Tuning a nanobody against an archaeal cob(I)yrinic acid a,c-diamide adenosyltransferase

This site on the archaeal cob(I)yrinic acid a,c-diamide adenosyltransferase posed an awkward chemical problem. It was mostly loops, rich in glycine, lysine and arginine, with acidic and hydrophobic residues scattered among them. A binder had to accommodate all of these while competing with water for exposed charges and backbone groups.

Target sequence: MTTVHVYTGNGGGKTTAALGVALRSAGWKRKTVFIQFMKGRPTGELKAAKQLAPFLEIKQFGGREFVNLRKPSSADKKRAGKALDYARKALAQKPDLLVLDEANLAAAIGLVGPAEVLALARAAPKKTRIILTGRNAPKEFVAAADFVSEIRDVKRPRAGTKPVKGIEY

Starting nanobody: QVQLVESGGGLVQAGDSLRLSCAASGRTFSIDTMGWFRQAPGKERERVASIYVPDGDTDYADSVKGRFTISRDNAKRTLYLQMNTLKPEDTAVYYCAAKSEDNLQYWGQGTQVTVSS

Modelled complex:
């Protein structure tokens, strides 16, 4: 199995840490495919990836809808399945880095099977590093990973604070 | 650590209007999306309306489109649901919900809306 990194925890910065690795990889002209589960909104990183083409591709497989984590819809599951299918196709192109953004949470709430994600990692070329991000990483992911990082929620502002463009999206 | 408190529910007649409020308190990073869900007896909880905080984009379930309006007062950190032309089918417990960009989710305890014929 190739080298697997897990970025998990209840604090902000999991996706941003993976984006940092992708940026470094692009700087050395290495190819990253960055696949986002449960995300479907415009972000600064989507714009930046265009400027880094062909070294960084970011693709979103979420909808506009509020996903209910306790009871995700069939549409949520279908989108997550398409994300995993895209990841399998991307691996055939032997990227240097594959990021499955929010895959931890997607697996934890049943949008994809943990075994399916790990099977994808086992099928990956040895040159391809894999990063799995998101809250609540399944035990199976943590056990299979070579590196596990946890971002802790130590302090946060009052509720209702508006997201800042360029910093938080 | 975010608390969401709904208010404004009650018993009304078909054709009436109600306005639900949801006050947010406590600490979170940033709220990305807020919404209203409802659950009728014996049914699954369903999405009613949502608002994406950065740009105010709204989305509605087909069953309430044209009758319900979601809005948000940033200064008061309050989410609203204006419910016009109420029908008996709108009878449910209404829940306020909020999430962060990385899907940390918060739910209120709910407020009962009952629409009599």
């Amino acid at each position: 199995m190739t080298t697997v990194h897990v970025y998990t925890g209840n604090g902000g910065g999991k996706t941003t840490a993976a984006l940092g690795v992708a940026l470094r990889s692009a700087g050395w002209k290495r190819k990253t495919v960055f696949i986002q589960f449960m995300k479907g909104r415009p972000t600064g990183e989507l714009k930046a990836a265009k400027q880094l083409a062909p070294f960084l591709e970011i693709k979103q497989f979420g909808g506009r809808e509020f996903v209910n984590l306790r009871k995700p819809s069939s549409a949520d599951k279908k989108r997550a399945g398409k994300a995993l299918d895209y990841a399998r196709k991307a691996l055939a192109q032997k990227p240097d880095l594959l990021v499955l953004d929010e895959a931890n949470l997607a697996a934890a709430i049943g949008l994809v099977g943990p075994a399916e994600v790990l099977a994808l990692a086992r099928a990956a070329p040895k040159k391809t590093r894999i990063i799995l991000t998101g809250r609540n990483a399944p035990k199976e992911f943590v056990a299979a990973a070579d590196f596990v990082s946890e971002i802790r929620d130590v302090k946060r502002p009052r509720a209702g604070t508006k997201p800042v463009k360029g910093i938080e999206y | 650590q975010v608390q969401l408190v709904e208010s404004g529910g009650g018993l009304v007649q078909a054709g009436d209007s109600l306005r639900l409020s949801c006050a947010a308190s406590g600490r979170t990073f940033s709220i990305d999306t807020m919404g209203w869900f409802r659950q009728a007896p014996g049914k699954e909880r369903e999405r009613v309306a949502s608002i994406y905080v950065p740009d105010g984009d709204t989305d509605y379930a087909d069953s309430v489109k044209g009758r319900f309006t979601i809005s948000r007062d940033n200064a008061k950190r309050t989410l609203y649901l204006q419910m016009n032309t109420l029908k008996p089918e709108d009878t449910a417990v209404y829940y306020c919900a909020a999430k962060s960009e990385d899907n940390l989710q918060y739910w209120g305890q709910g407020t009962q809306v009952t629409v009599s014929s």

Residues are numbered sequentially along each chain, without an antibody numbering scheme. All structures were computed, and each change in binding reflects how a prediction model rated the interface, with nothing measured.

Initially, the nanobody's CDR1 ran along the target loop from Arg156 to Pro163, and its CDR2 faced target Arg41 and Arg64. CDR3 reached target Lys14, Phe66 and Arg135. Each round made one mutation in the best design so far.

1. Lysine in place of Ser30, in the binder's CDR1, left predicted affinity about the same and was not kept. Serine had rested against target Pro163 and hydrogen-bonded to Glu168, whereas lysine only grazed Gly11, Gly12 and Asp153. The nanobody shifted, and new packing by its Phe29 may have offset the losses.

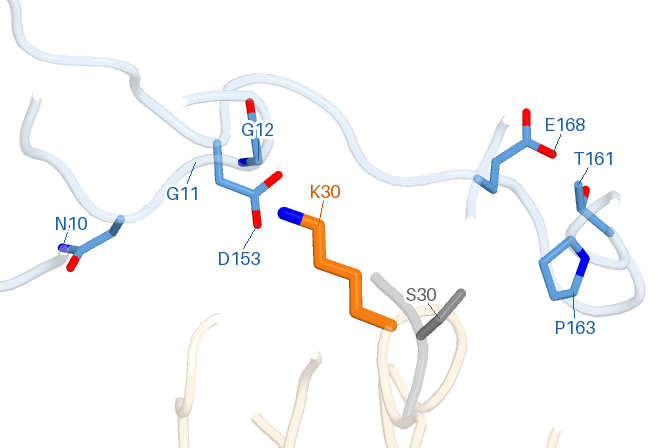
Lysine in place of binder Ser30, with target Asp153, Pro163 and Glu168; close-ups show the old side chain gray, the new one orange and target residues blue. Here and below, any dashes link polar atoms that lie close in one sampled model; the discussion ignores those that don't recur across predictions.

2. Phenylalanine in place of Tyr106, in CDR3, had essentially no predicted effect and was set aside. Tyrosine had only brushed target Arg156, and phenylalanine made no consistent contact, so the hydroxyl apparently contributed little.

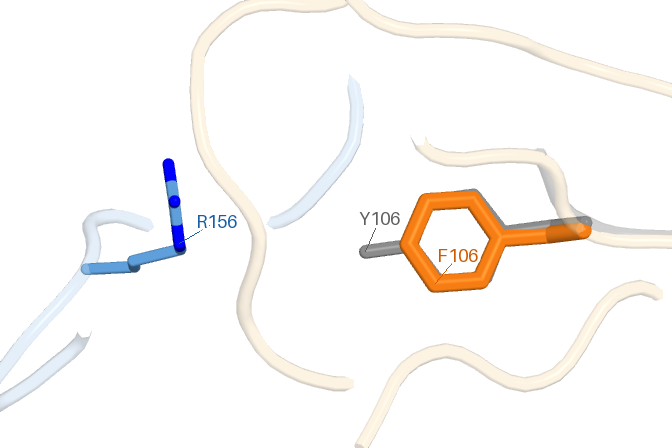
Phenylalanine in place of binder Tyr106, with target Arg156.

3. Lysine in place of Asp102, in CDR3, was computed to be unfavorable and was dropped. Aspartate had formed salt bridges with target Lys14 and Arg135. Lysine kept a backbone hydrogen bond to Arg135 and reached the backbone of Asn10, but the bridges disappeared and the binder moved. A positive charge probably suited these basic neighbors poorly.

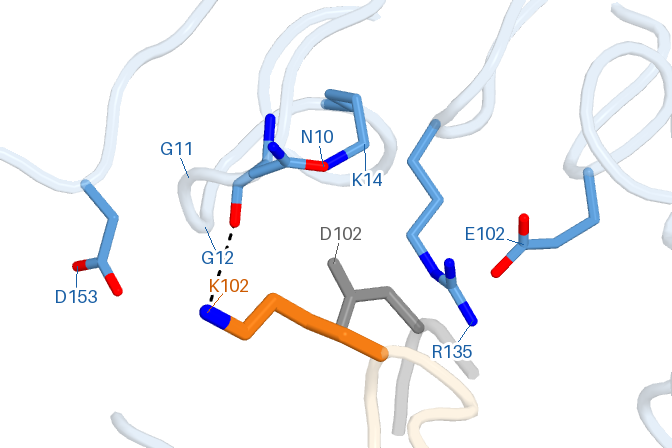
Lysine in place of binder Asp102, with target Asn10, Lys14 and Arg135.

4. Arginine in place of Asp102 also underperformed in silico, so aspartate stayed. Arginine bonded to the backbone of target Asn10, lay against Gly11 and Gly12, and formed a salt bridge with Asp153. The binder shifted again, and these additions apparently could not replace the charge pairing with Lys14 and Arg135.

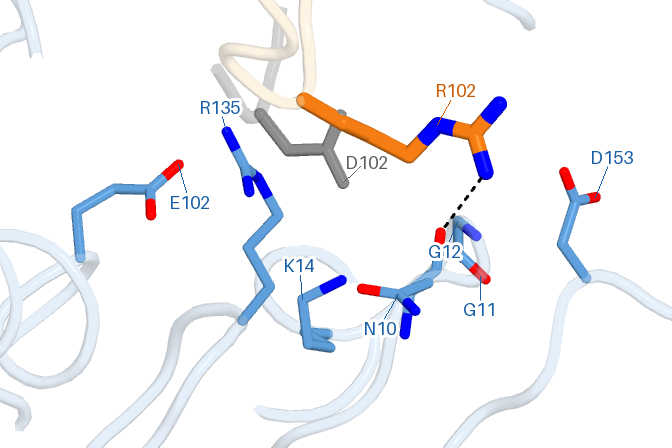
Arginine in place of binder Asp102, with target Lys14, Arg135 and Asp153.

5. With tryptophan in place of Leu104, in CDR3, predicted affinity fell sharply, and the mutation was discarded. Leucine had packed against target Arg135. The variant could not be placed reliably on the target, so crowding by the bulky indole was only a plausible explanation.

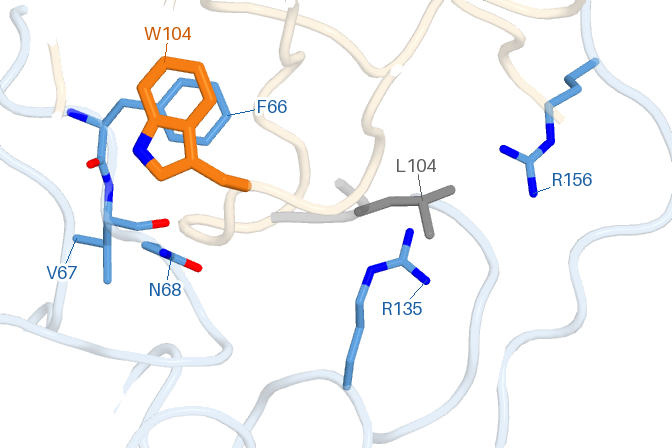
Tryptophan in place of binder Leu104, overlaid on the earlier design's pose, with target Phe66, Arg135 and Arg156.

6. Arginine in place of Ala97, at the base of CDR3, outperformed in silico and became the best design so far. Both residues touched target Phe66, but arginine offered a larger surface and a positive group of the kind aromatic rings attract. Elsewhere, binder Ser50 gained a hydrogen bond to target Glu65, while binder Glu44 lost its salt bridge with target Lys71. The benefit may therefore have been partly indirect.

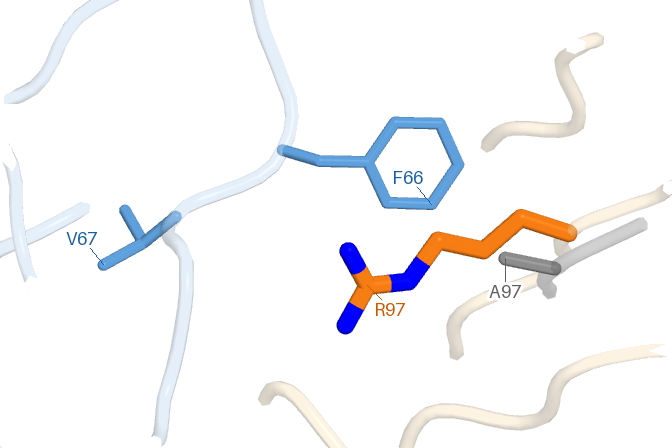
Arginine in place of binder Ala97, with target Phe66 and Val67.

7. For leucine in place of Thr33, in CDR1, the predicted effect was positive, and it was carried forward with Arg97. Threonine had contacted only target Phe66, while leucine packed against both Phe66 and Glu65. The longer nonpolar side chain probably covered the ring and the glutamate's carbons more fully.

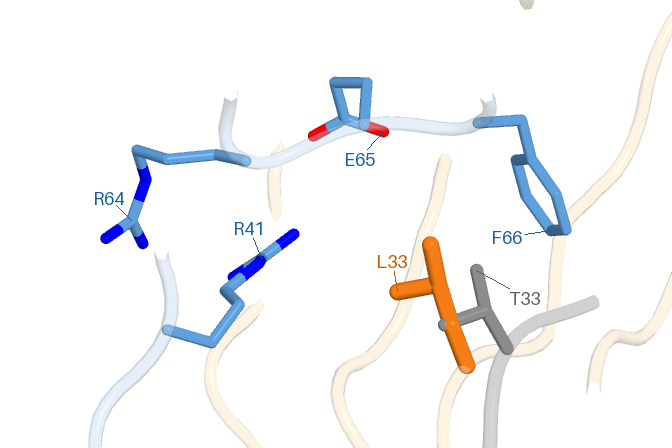
Leucine in place of binder Thr33, with target Glu65 and Phe66.

8. Isoleucine in place of Asn103, in CDR3, ranked about level in the predictions, so asparagine remained. Isoleucine kept the contact with target Leu105 and added target Met38 and Glu102, while binder Glu101 lost its salt bridge with target Lys39. The extra packing brought no evident net benefit.

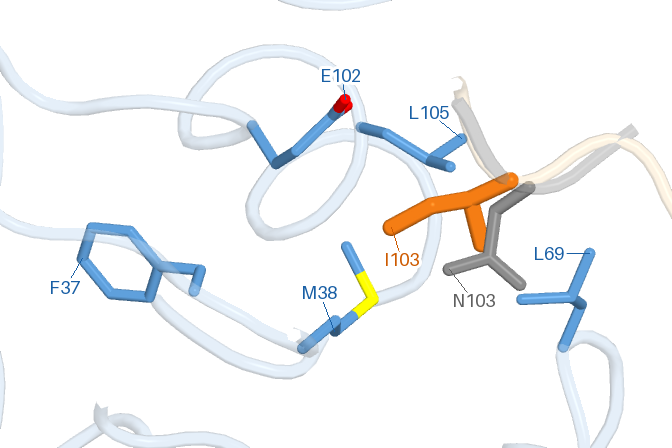
Isoleucine in place of binder Asn103, with target Met38, Glu102 and Leu105.

9. Proline in place of Gly35, at the end of CDR1, was computed to be strongly unfavorable and was rejected. Glycine had scarcely met target Phe66, and the variant yielded no trustworthy complex. Proline restricts the backbone and lacks an amide hydrogen, so it may have disturbed the nanobody's own strand.

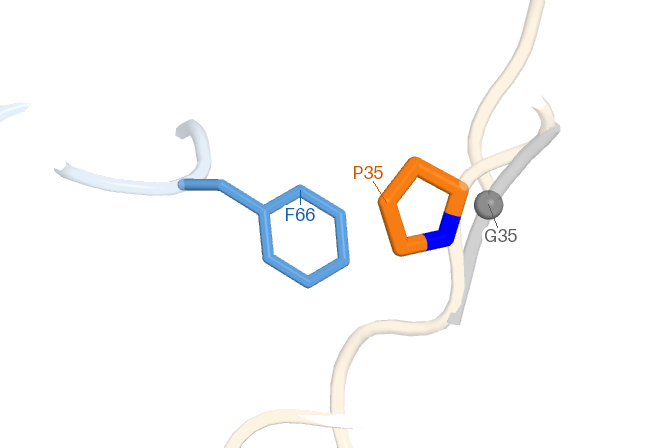
Proline in place of binder Gly35, overlaid on the earlier design's pose, with target Phe66.

10. Predicted affinity hardly moved with aspartate in place of Glu101, in CDR3, and glutamate was retained. Glutamate had paired with target Lys39 but also sat near the negatively charged target Glu102. The shorter aspartate withdrew from both, perhaps giving up attraction and repulsion in similar measure.

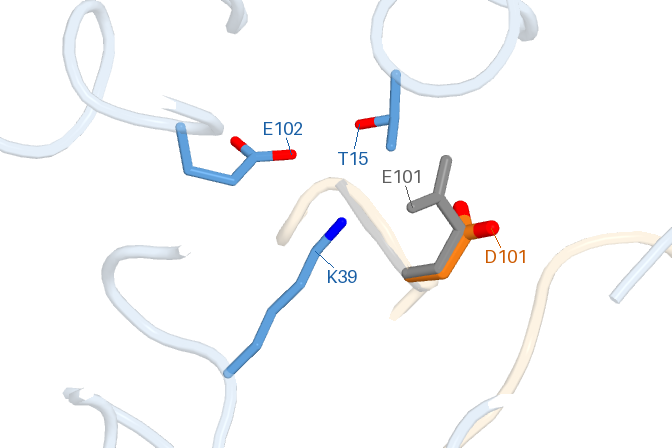
Aspartate in place of binder Glu101, with target Lys39 and Glu102.

11. Proline in place of Leu104 ranked far lower in the predictions and was dropped. Like leucine, it packed against target Arg135, but binder Asp102 stopped doing so and binder Glu101 lost target Lys39. This suggested that proline's rigid backbone had distorted the neighboring stretch of CDR3.

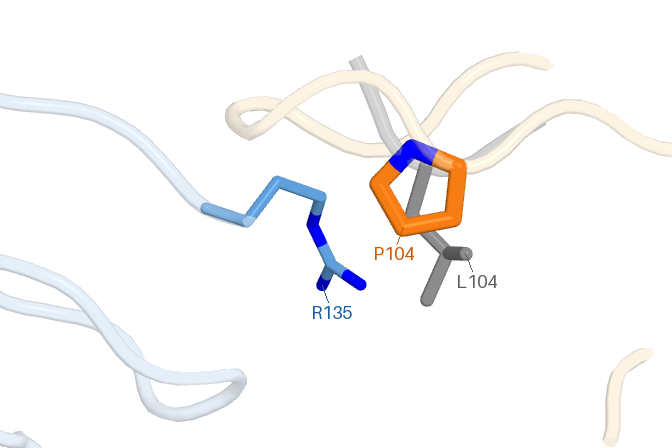
Proline in place of binder Leu104, with target Arg135.

12. Phenylalanine in place of Lys99, in CDR3, had a large negative predicted effect, so lysine stayed. Lysine had lain against target Phe66, where a second aromatic ring might seem a natural partner. No reliable binding arrangement emerged, however, leaving it unclear whether the lost charge or the rigid bulk was responsible.

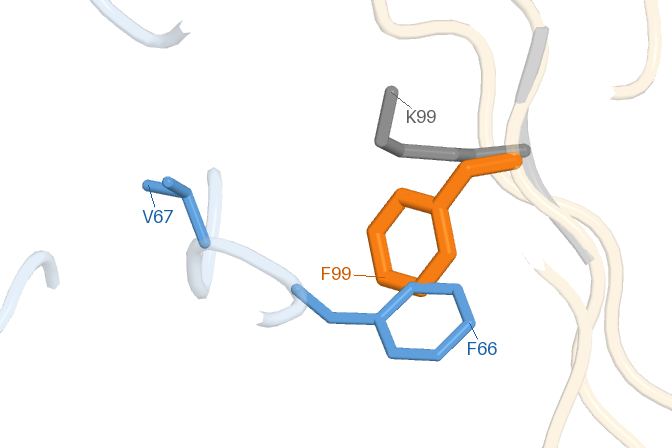
Phenylalanine in place of binder Lys99, overlaid on the earlier design's pose, with target Phe66 and Val67.

13. Leucine in place of Pro54, in CDR2, underperformed badly in silico and was discarded. Both residues packed against target Tyr169, but the binder shifted, gaining a salt bridge from its Asp55 to target Arg41 and losing the one to Lys39. These contacts did not explain so large a drop; proline may have been holding CDR2 in shape.

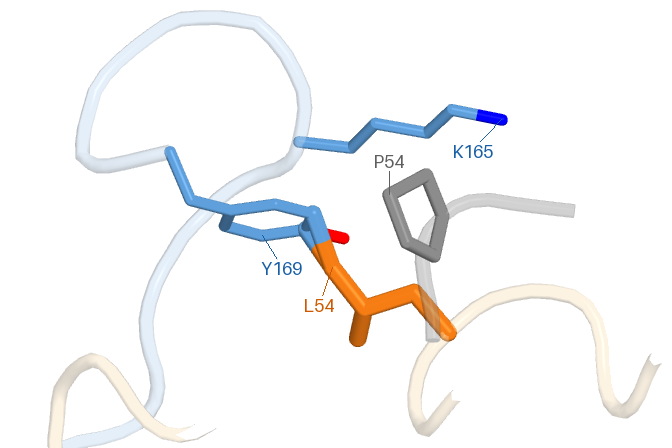
Leucine in place of binder Pro54, with target Lys165 and Tyr169.

14. With histidine in place of Leu33, predicted affinity dropped steeply, and leucine was kept. Histidine still touched target Phe66 but no longer Glu65. Threonine had also lacked that contact, so the flat, polar imidazole was probably a poor fit in its own right.

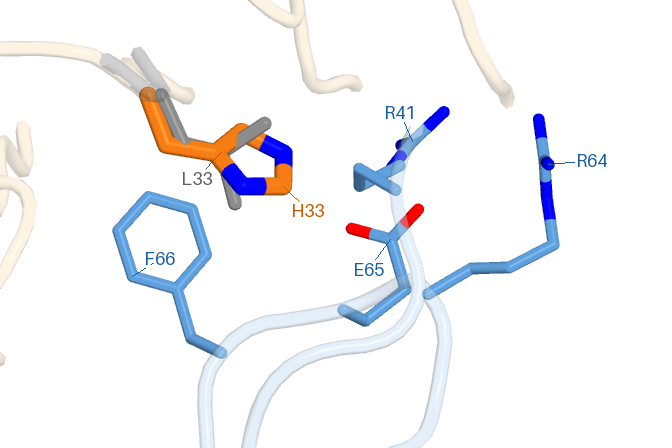
Histidine in place of binder Leu33, with target Glu65 and Phe66.

15. Valine in place of Leu104 was computed to be roughly neutral and was not adopted. It preserved the packing against target Arg135, with no notable changes elsewhere. Taken with tryptophan and proline, this suggested that the position needed a modest aliphatic side chain on an unconstrained backbone.

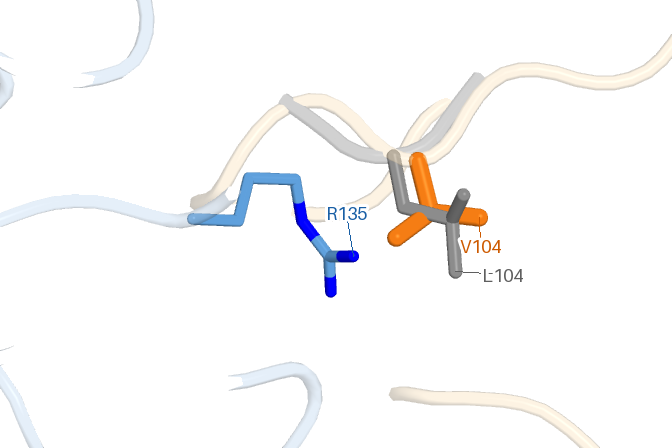
Valine in place of binder Leu104, with target Arg135.

16. Aspartate in place of Pro54 ranked lower in silico and was not kept. It retained the contact with target Tyr169 and added salt bridges with Arg41 and Lys165, yet the binder shifted, as it had with leucine. The charge pairs may have softened the cost of losing proline's rigidity without repaying it.

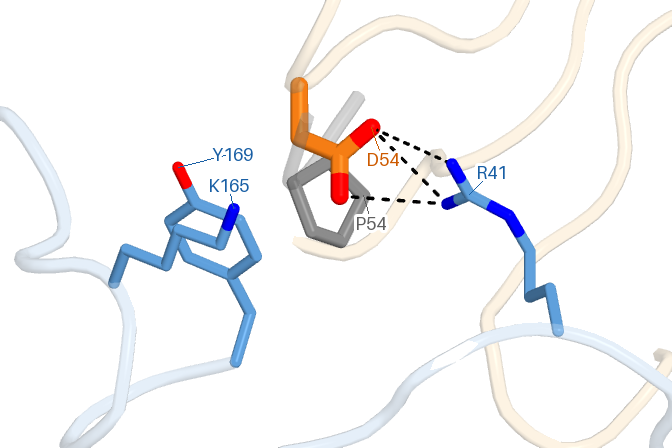
Aspartate in place of binder Pro54, with target Arg41, Lys165 and Tyr169.

17. Predicted affinity rose with glutamate in place of Asp102, which joined Arg97 and Leu33 in the best design so far. Glutamate kept the salt bridge with target Lys14 and the backbone hydrogen bond to Arg135, but gave up the salt bridge and packing with Arg135. Binder Glu101 also moved from target Lys39 and Glu102 toward Glu168. The contacts did not clearly explain the gain, though the longer side chain may have reached Lys14 more comfortably.

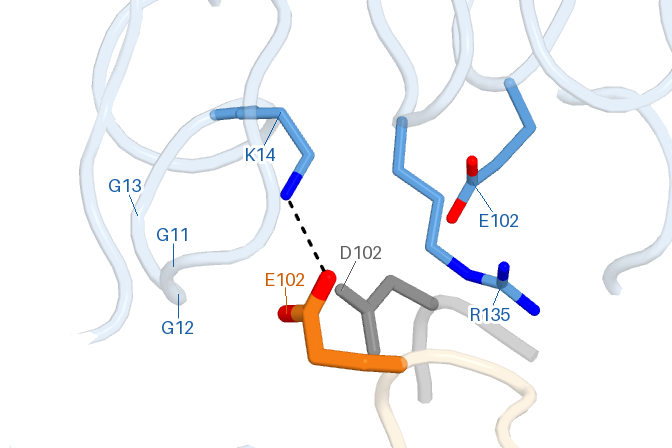
Glutamate in place of binder Asp102, with target Lys14 and Arg135.

18. Proline in place of Asn103 was computed to be highly unfavorable and was rejected. It packed against target Met38 and Leu105 but lost the backbone hydrogen bond that asparagine now made to Arg135. The binder shifted, and its CDR1 lost hydrogen bonds to target Arg156 and Ala159. Since isoleucine had been tolerated, proline's backbone constraint was the likelier cause than removal of the asparagine side chain.

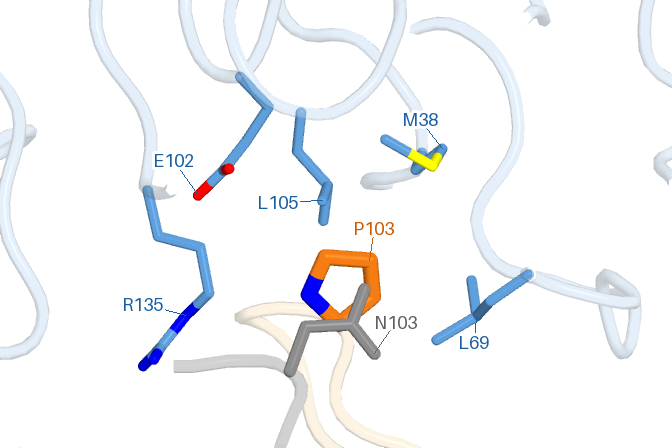
Proline in place of binder Asn103, with target Met38, Leu105 and Arg135.

The best design overall came from round 17 and carried Leu33, Arg97 and Glu102. It ranked far higher than the starting nanobody in silico, and its interface was predicted with confidence.

Final nanobody: QVQLVESGGGLVQAGDSLRLSCAASGRTFSIDLMGWFRQAPGKERERVASIYVPDGDTDYADSVKGRFTISRDNAKRTLYLQMNTLKPEDTAVYYCRAKSEENLQYWGQGTQVTVSS

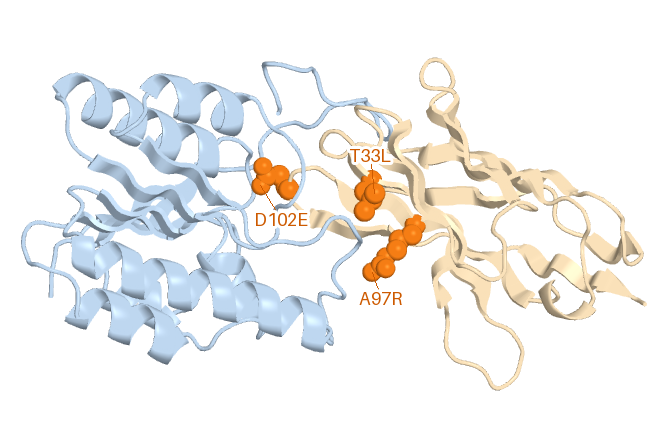
The whole final complex, with the target pale blue, the binder pale orange and side chains that differ from the start as orange spheres.

For this target, the predictions favored surrounding its Phe66 with binder leucine at 33, arginine at 97 and lysine at 99. They favored an acid at binder position 102 facing target Lys14, preferably glutamate, along with leucine or valine at 104 against target Arg135 and proline at 54 against target Tyr169. The modelled interface also included CDR1 backbone bonds along target Arg156 to Thr161 and salt bridges from binder Asp57 to target Arg41 and Arg64, though their importance was not tested directly. Binder positions 30, 101, 103 and 106 each tolerated a substitution without gain.

The predictions argued against a positive charge at binder position 102, histidine at 33, phenylalanine at 99, tryptophan at 104, replacing Pro54, and introducing proline at 35, 103 or 104. Overall, they favored close packing on the target's Phe66 and preserved loop shapes over simply adding salt bridges.